The target was Ribonuclease P protein component 2 from Candidatus Woesearchaeota.

Target sequence: MTHIKPLRPSLRERKRYVVFEVISRSGVRDVKAICKAIRAAFLEFAGRIGRAAASLHVMDKEFNEEKQRGIIRINHCFVDHLRASTTFIRKIGRTKVILKSVGVSGILKKARKRYFT

Starting minibinder sequence: MSLLEKALEEIENSPTPEAAIIAAFIGIQELIVEKGPEGVEEEIRKIFERVIKKYPEIEEEVRELHEMLLKALKQ

Structure prediction before any mutation:
């Protein structure tokens, strides 16, 4: 396999906003725990398949407790890696969860409008 | 077409072993969302078997991922 270097800055600026939903019996309020679980799952999955972690930013201030939805900003070329990696998230704290990919947008305002209203 | 059939088709259309692994996990997550994490072990097995069938060279890696996933699902 050829060495994979980080993308050039102009290509790395192509971001996607992945909207996720936390599916659980009781709901999850601990946004820091959600962020940690997503980062850990992504790093484990990406490392396992030979990819270095990309610029993944879980936008914790966007988390909506009522809808149990949040937004992840990530380089466009890792959206599917992220979606695959959430399979490994089983619990957040003591709460059993399923993280569902609800939708993907290239524009943050569209992600908010389509999935949070 | 069933979620299992969709996943198997995506694996079959995958141009690289990495793409096949990603397609497998995306398909598995869709199954878990739809049916819950319990009772999907057989579908998961069929999905990983299809990856191995198309890309035998990564069998060991796929079996390790399968084991990891099954352990995660038991928690």
């Amino acid at each position: 396999m050829t060495h994979i270097k980080p993308l050039r800055p102009s290509l790395r600026e192509r971001k996607r906003y992945v909207v996720f939903e936390v599916i659980s019996r009781s709901g999850v309020r601990d946004v820091k725990a959600i962020c940690k679980a997503i980062r850990a799952a992504f790093l484990e999955f990406a490392g396992r398949i030979g990819r270095a972690a990309a610029s993944l930013h879980v936008m914790d201030k966007e988390f909506n407790e009522e809808k149990q939805r949040g937004i992840i900003r990530i380089n466009h070329c890792f959206v599917d890696h992220l979606r695959a990696s959430t399979t490994f998230i089983r619990k957040i704290g003591r709460t059993k969860v399923i993280l569902k990919s609800v939708g993907v947008s290239g524009i943050l305002k569209k992600a908010r409008k389509r999935y949070f209203t | 077409m069933s979620l299992l059939e969709k996943a198997l088709e995506e694996i079959e259309n995958s141009p690289t072993p990495e793409a096949a692994i990603i397609a497998a996990f995306i398909g598995i997550q869709e199954l878990i969302v739809e049916k819950g994490p319990e009772g999907v072990e057989e579908e998961i097995r069929k999905i990983f078997e299809r990856v191995i069938k198309k890309y035998p060279e990564i069998e060991e890696e796929v079996r390790e991922l399968h084991e990891m996933l099954l352990k995660a699902l038991k928690q």

All structures and binding outcomes here are computed predictions, with no experimental measurements behind them.

With I22→V, the first mutation, the binder was predicted to bind the target far more tightly. Position 22, on the binder's second helix, lay against the target's F45, D80 and H81 both before and after, while the binder's M68 lost touch with the target's E44. Valine may have sat more comfortably there, but the contacts did not explain so large a gain. This variant became the parent sequence, the best design so far and the basis for the next step.

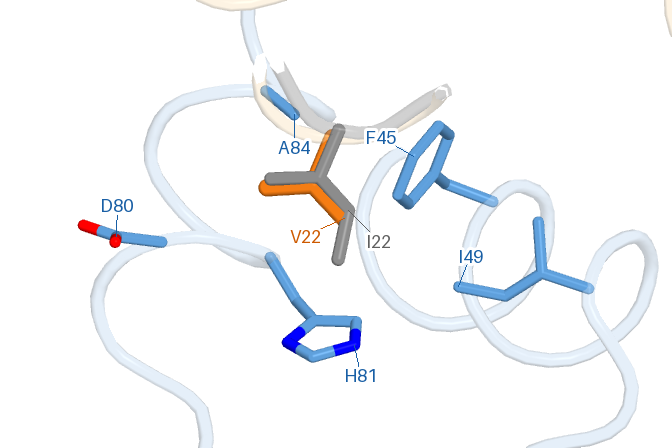
I22→V beside the target's F45, D80 and H81, with the old side chain in gray, the new one in orange and target residues in blue. The close-ups each come from a single predicted structure, whose polar contacts are dashed; the discussion ignores those that don't recur across predictions.

Next came E61→L, and predicted affinity worsened sharply. E61, on the binder's fourth helix, had made no lasting contact with the target, and the variant could not be placed reliably. Removing a charge may have disturbed the binder's own surface, though no contact pointed to a cause. E61 was retained.

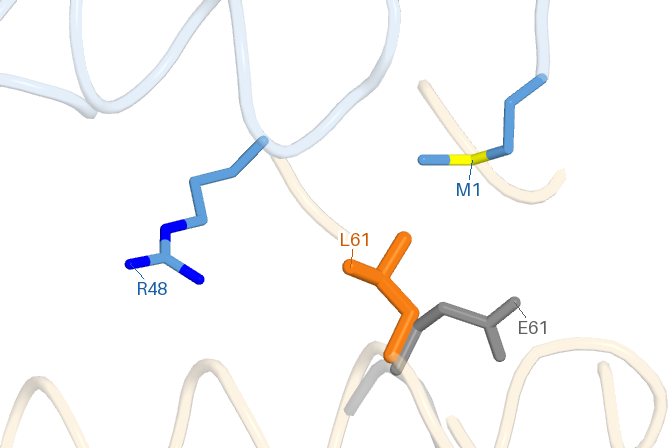
E61→L with the target's M1 and R48.

As a result of L69→F, much predicted affinity was lost. On the fourth helix, L69 had rested against the target's T87 and F88, whereas the variant had no dependable binding position. A rigid aromatic ring was probably too bulky for the space that leucine filled. The parent sequence stayed as it was.

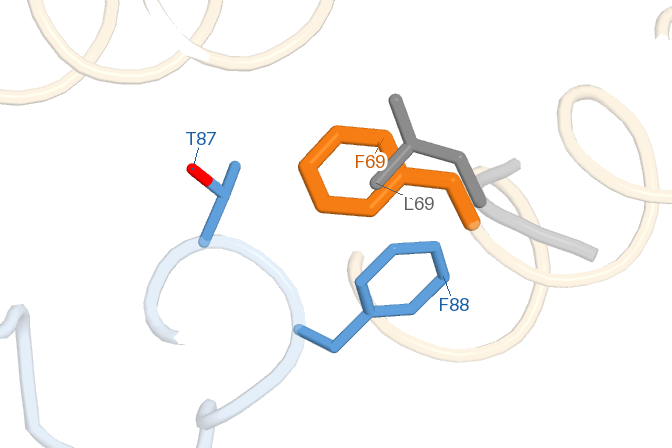
L69→F with the target's T87 and F88.

The effect of Q29→N was to improve modelled binding over the parent sequence. From the second helix, Q29 had hydrogen-bonded to the backbone of the target's L99, in a strand. N29 kept that bond and also touched the target's T87. The binder's I28 gained contact with T87 as its L69 lost it, and its I32 reached the target's R90. An amide one carbon shorter may have drawn this helix closer. N29 was carried forward.

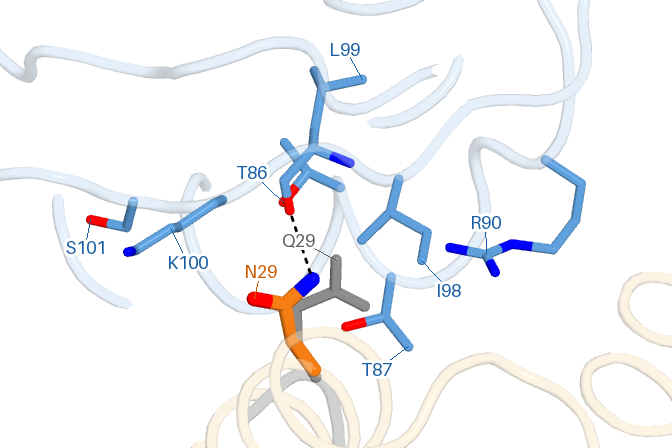
Q29→N with the target's T87, R90 and L99.

The next step evaluated E18→Y, which gave a much looser predicted binder. E18, on the second helix, had lain against the target's I49 and R51, forming a salt bridge with R51 and a hydrogen bond with the target's H81. No reliable complex emerged with tyrosine. A large neutral ring was presumably a poor substitute for a carboxylate among these polar partners, and E18 stayed.

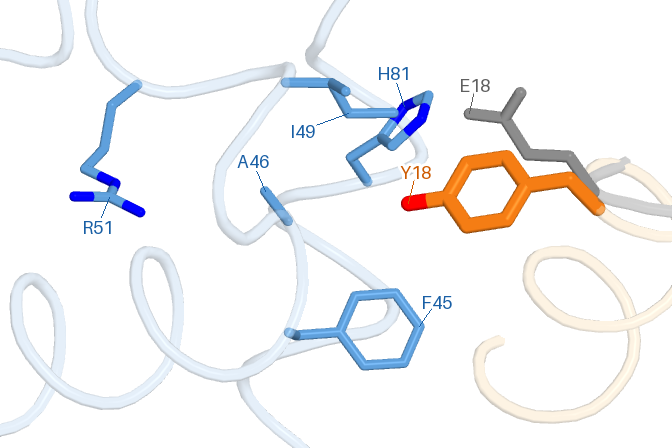
E18→Y with the target's I49, R51 and H81.

The M68→Q variant was predicted to bind the target better. M68, on the fourth helix, had leaned on the target's R48 and F88. Q68 gave up F88 but stayed against R48 and hydrogen-bonded to it, while the binder's I21 lost contact with the target's F45. An amide can accept a hydrogen bond from arginine while reaching about as far as methionine, which may explain the gain. Q68 joined the parent sequence.

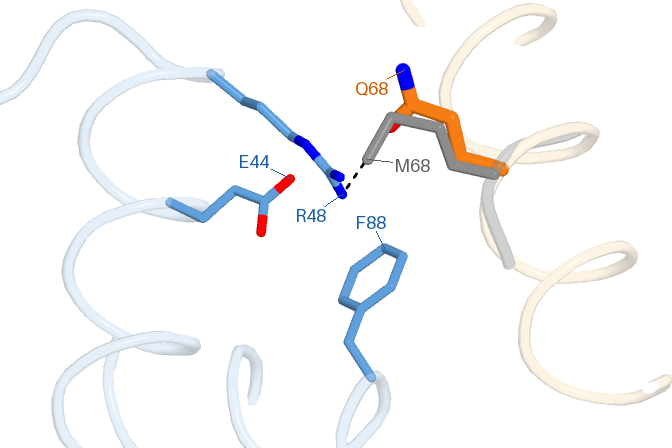
M68→Q with the target's E44, R48 and F88.

With L65→M, the binder appeared in the prediction to bind less tightly. Both side chains reached from the fourth helix to the target's R48, and the binder's I21 even regained the target's F45. The contacts did not account for the decline, although methionine's flexibility can make it costlier to hold in place. The mutation was dropped.

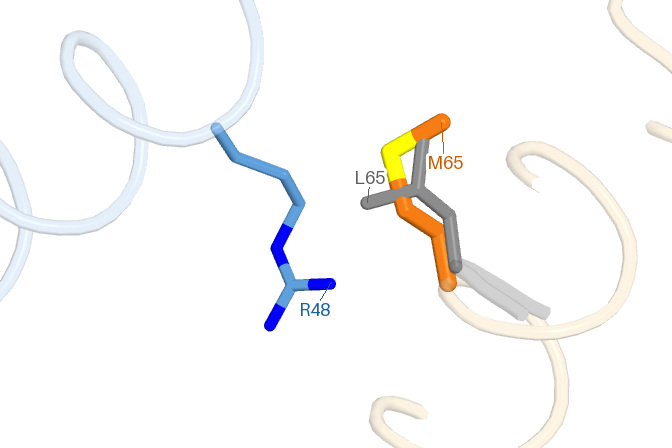
L65→M with the target's R48.

A72→L followed, and computed affinity worsened greatly. A72, on the fourth helix, had only grazed the target's F88 and R90. Leucine pressed against both, but the binder's L69 lost its own contact with F88. The larger side chain may have wedged the helix away from the target, so that new contact came at a neighbor's expense. A72 was kept.

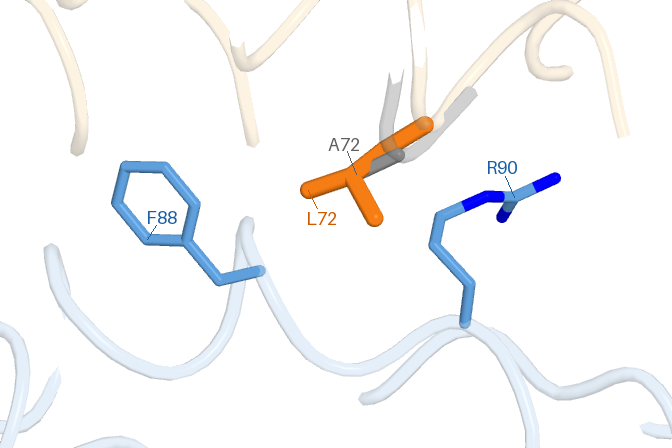
A72→L with the target's F88 and R90.

As a result of N29→F, predicted affinity fell steeply. N29 had touched the target's T87 and bonded to the backbone of its L99, and the variant found no convincing place on the target. Phenylalanine's side chain cannot make that hydrogen bond, and its bulk probably crowded the site as well. N29 remained.

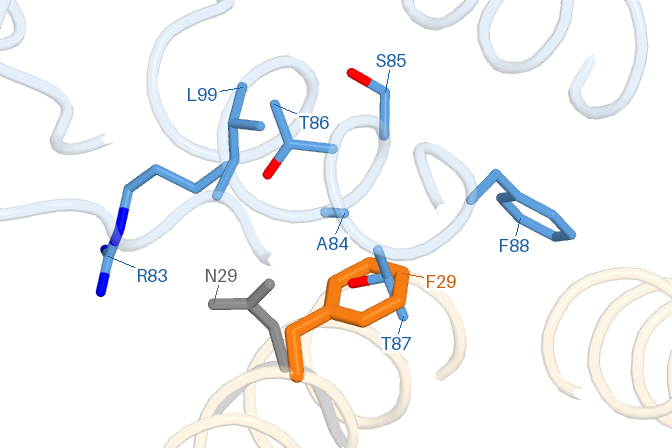
N29→F laid onto the parent sequence's pose, with the target's T87 and L99.

The effect of A72→Y on modelled binding was a large reduction. Where alanine had brushed the target's F88 and R90, tyrosine lay against F88 alone. The binder's L73 lost R90, although its P37 gained that residue and its I21 gained the target's F45. As with leucine, extra bulk at position 72 seemed to displace a useful neighbor, and alanine stayed.

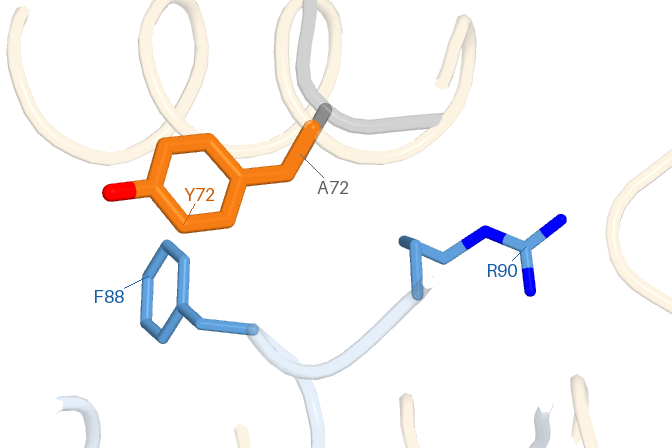
A72→Y with the target's F88 and R90.

I32→V was evaluated next, and the result was a far looser predicted binder than the parent sequence. Either side chain extended from the second helix to the target's I98, in a strand, so no lost partner explained the drop. Valine is one carbon smaller and may have filled this hydrophobic contact less snugly. I32 was retained.

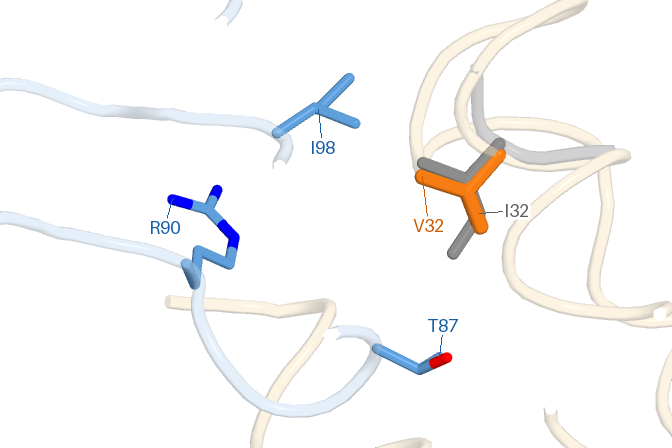
I32→V with the target's T87, R90 and I98.

The variant combining F25→I and L65→R was predicted to bind better. On the second helix, I25 kept F25's contacts with the target's F45, A84, T87 and F88, though the backbone hydrogen bond to T87 disappeared. Position 65 switched from the target's R48 to F45, where arginine's long side chain could lie against the ring. Elsewhere, the binder's E18 lost the target's I49 and its salt bridge to R51, and the binder's I28 lost T87. The pair may have seated the helices better around F45, but neither mutation could be credited alone. Both entered the parent sequence.

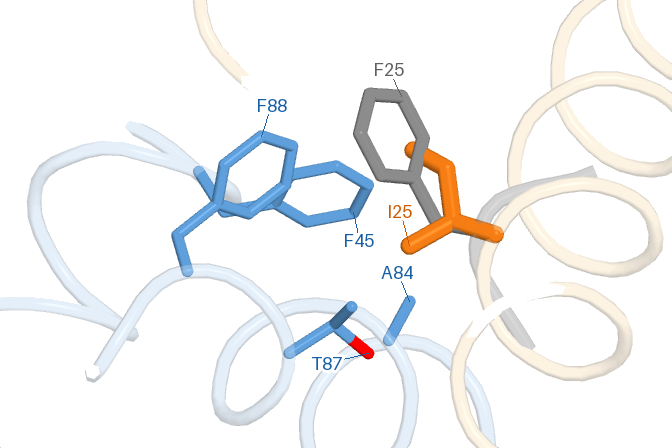
F25→I with the target's F45, A84, T87 and F88.

With E18→D, the binder appeared in the prediction to bind about as tightly. E18 was by now held by its hydrogen bond to the target's H81, and D18 made the same bond. A carboxylate of either length seemed sufficient. With no clear gain, the parent sequence kept E18.

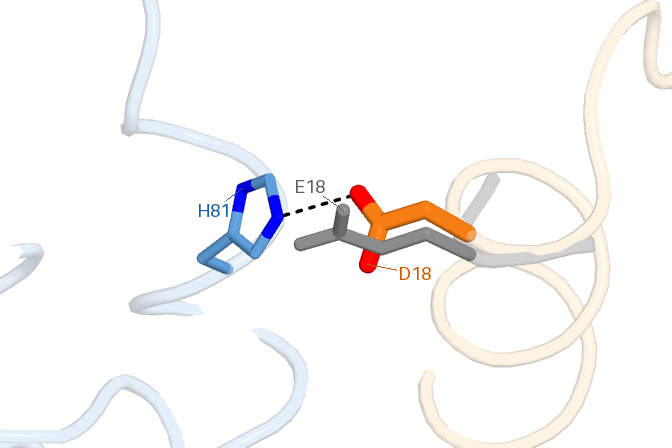
E18→D with the target's H81.

Then came V22→L, and predicted affinity was roughly maintained. Leucine met the target's F45, D80 and H81 just as valine had. Since leucine is the same size as isoleucine, the earlier gain from valine was probably more than a matter of size. Shape could have mattered, as could the mutations acquired since. V22 stayed.

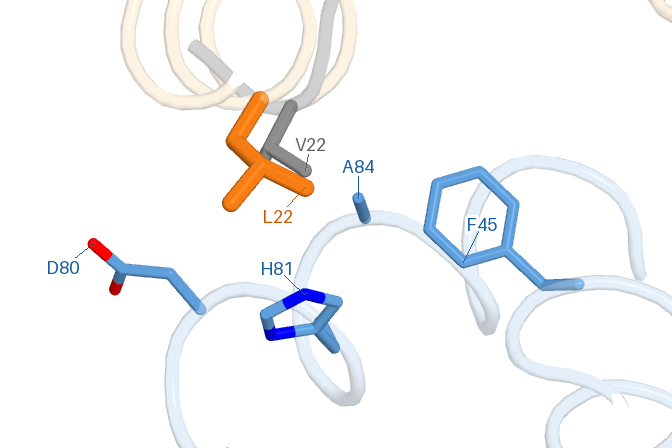
V22→L with the target's F45, D80 and H81.

As a result of V22→A together with E30→A, a great deal of predicted affinity was lost. V22 had nestled against the target's F45, D80 and H81, while E30, on the same helix, had only skimmed the target's R83. The variant could not be positioned with confidence. Alanine may have left a gap at position 22, or the charge at 30 may have mattered, and this step could not separate the two. Neither mutation was kept.

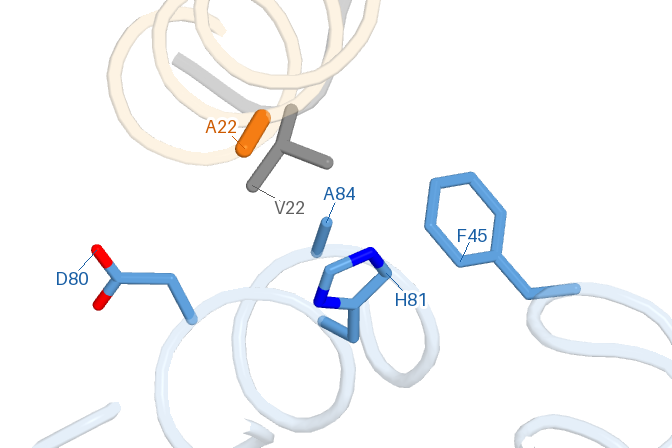
V22→A laid onto the parent sequence's pose, with the target's F45, D80 and H81.

The effect of R65→P was to reduce modelled binding. R65 had lain against the target's F45, whereas proline touched the target's F88, and the binder's L73 lost the target's R90. Proline lacks the backbone NH that a helix uses for hydrogen bonding, so it may have bent the fourth helix. R65 was retained.

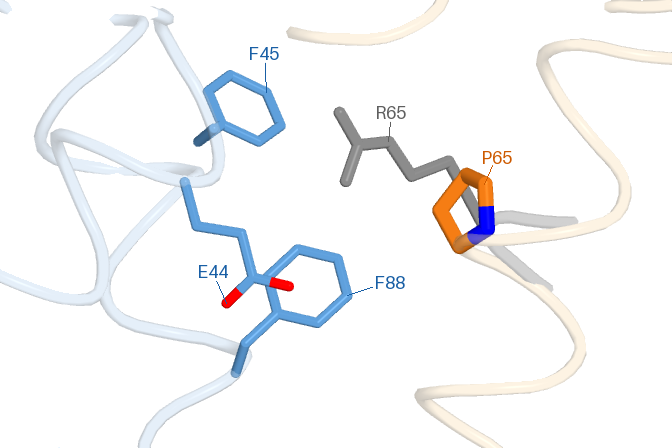
R65→P with the target's E44, F45 and F88.

The next step evaluated N29→E, and the predicted binder was far looser. Glutamate still touched the target's T87, but its hydrogen bond went to the backbone of the target's S101 instead of L99. The binder's E30 gained a salt bridge to the target's R83, which did not make up the loss. Unlike the amides of asparagine and glutamine, a carboxylate cannot donate a hydrogen bond, and it is costly to bury. Either could explain the result, and N29 stayed.

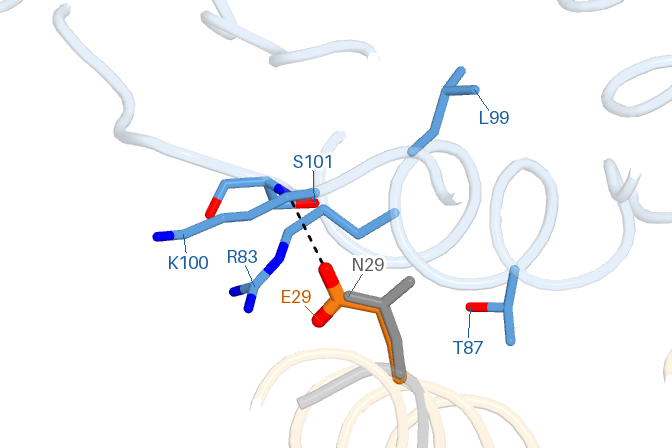
N29→E with the target's R83, T87, L99 and S101.

The variant carrying E18→Y and I26→R was predicted to bind much worse. Y18 rested against the target's H81 without the former hydrogen bond. On the second helix, I26 had covered the target's D80, R83 and A84, but R26 reached only R83, a residue of like charge. The binder shifted on the target, and its L73 lost the target's R90. E18→Y had already fared badly alone in an earlier parent sequence, so the share due to arginine was uncertain. Both were discarded.

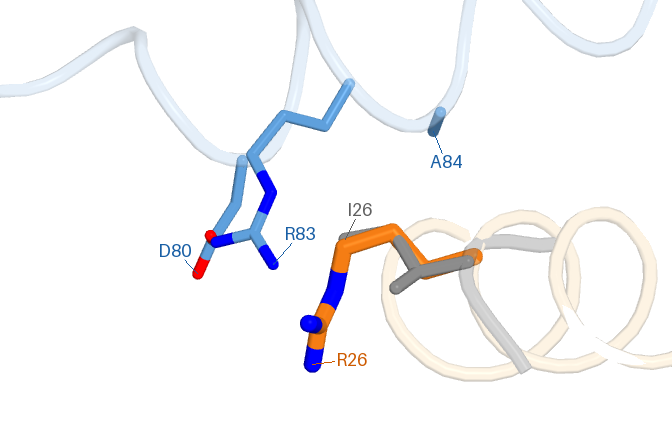
I26→R with the target's D80, R83 and A84.

With I26→H and P37→L, the binder appeared in the prediction to bind far less tightly. I26 had sat against the target's D80, R83 and A84, and P37, in a binder loop, had lightly brushed the target's R90 and I98. The variant yielded no trustworthy complex. A polar ring may have fitted poorly at position 26, or the loop may have needed proline's stiffness, but neither was tested alone. The parent sequence was unchanged.

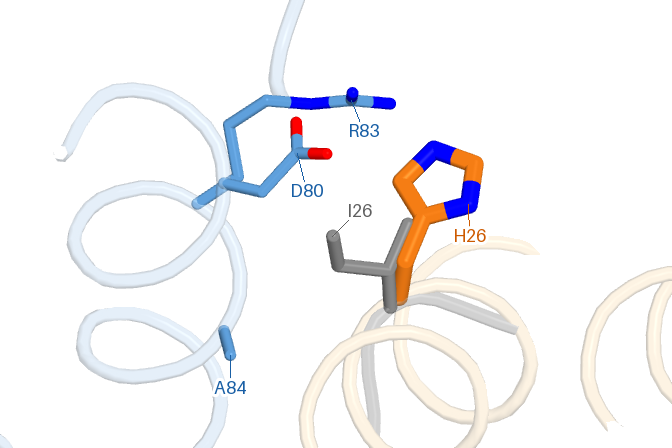
I26→H laid onto the parent sequence's pose, with the target's D80, R83 and A84.

The best design overall carried I22→V, F25→I, Q29→N, L65→R and M68→Q. It was predicted to bind far better than the starting minibinder, with a confidently modelled interface.

Final sequence: MSLLEKALEEIENSPTPEAAIVAAIIGINELIVEKGPEGVEEEIRKIFERVIKKYPEIEEEVRERHEQLLKALKQ

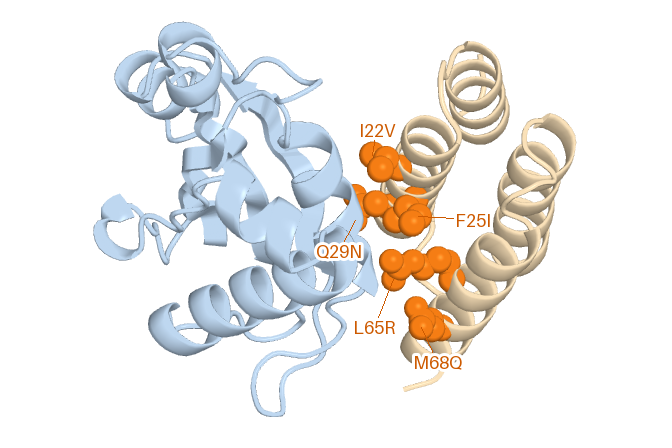
The final complex, with the target in pale blue, the binder in pale orange and side chains that differ from the start as orange spheres.

The predictions favored a binder whose second helix laid aliphatic side chains along the target's helical surface. That meant valine or leucine at 22 against the target's F45, D80 and H81, isoleucine at 25 against F45, A84, T87 and F88, and isoleucine at 26 against D80, R83 and A84. Toward the target's strand, they favored isoleucine over valine at 32 against I98, with the binder's V33, never varied, resting on K100. The preferred polar anchors were a carboxylate at 18 for the target's H81 and a short neutral amide at 29 for the backbone of its L99.

On the fourth helix, the favored design set R65 against the target's F45, Q68 and L69 against its F88, and L73 against its R90, with a small alanine at 72. R65 and I25 were supported only as a pair, and Q68's hydrogen bond to the target's R48 did not persist in the final complex.

The predictions disfavored aromatic rings at binder positions 18, 29, 69 and 72, leucine at 61 or 72, a negative charge at 29, and methionine or proline at 65. Alanine at 22 and arginine or histidine at 26 also fared poorly, though only alongside other mutations. Throughout, the modelled target seemed to reward a close fit that preserved neighboring contacts more than it rewarded added bulk.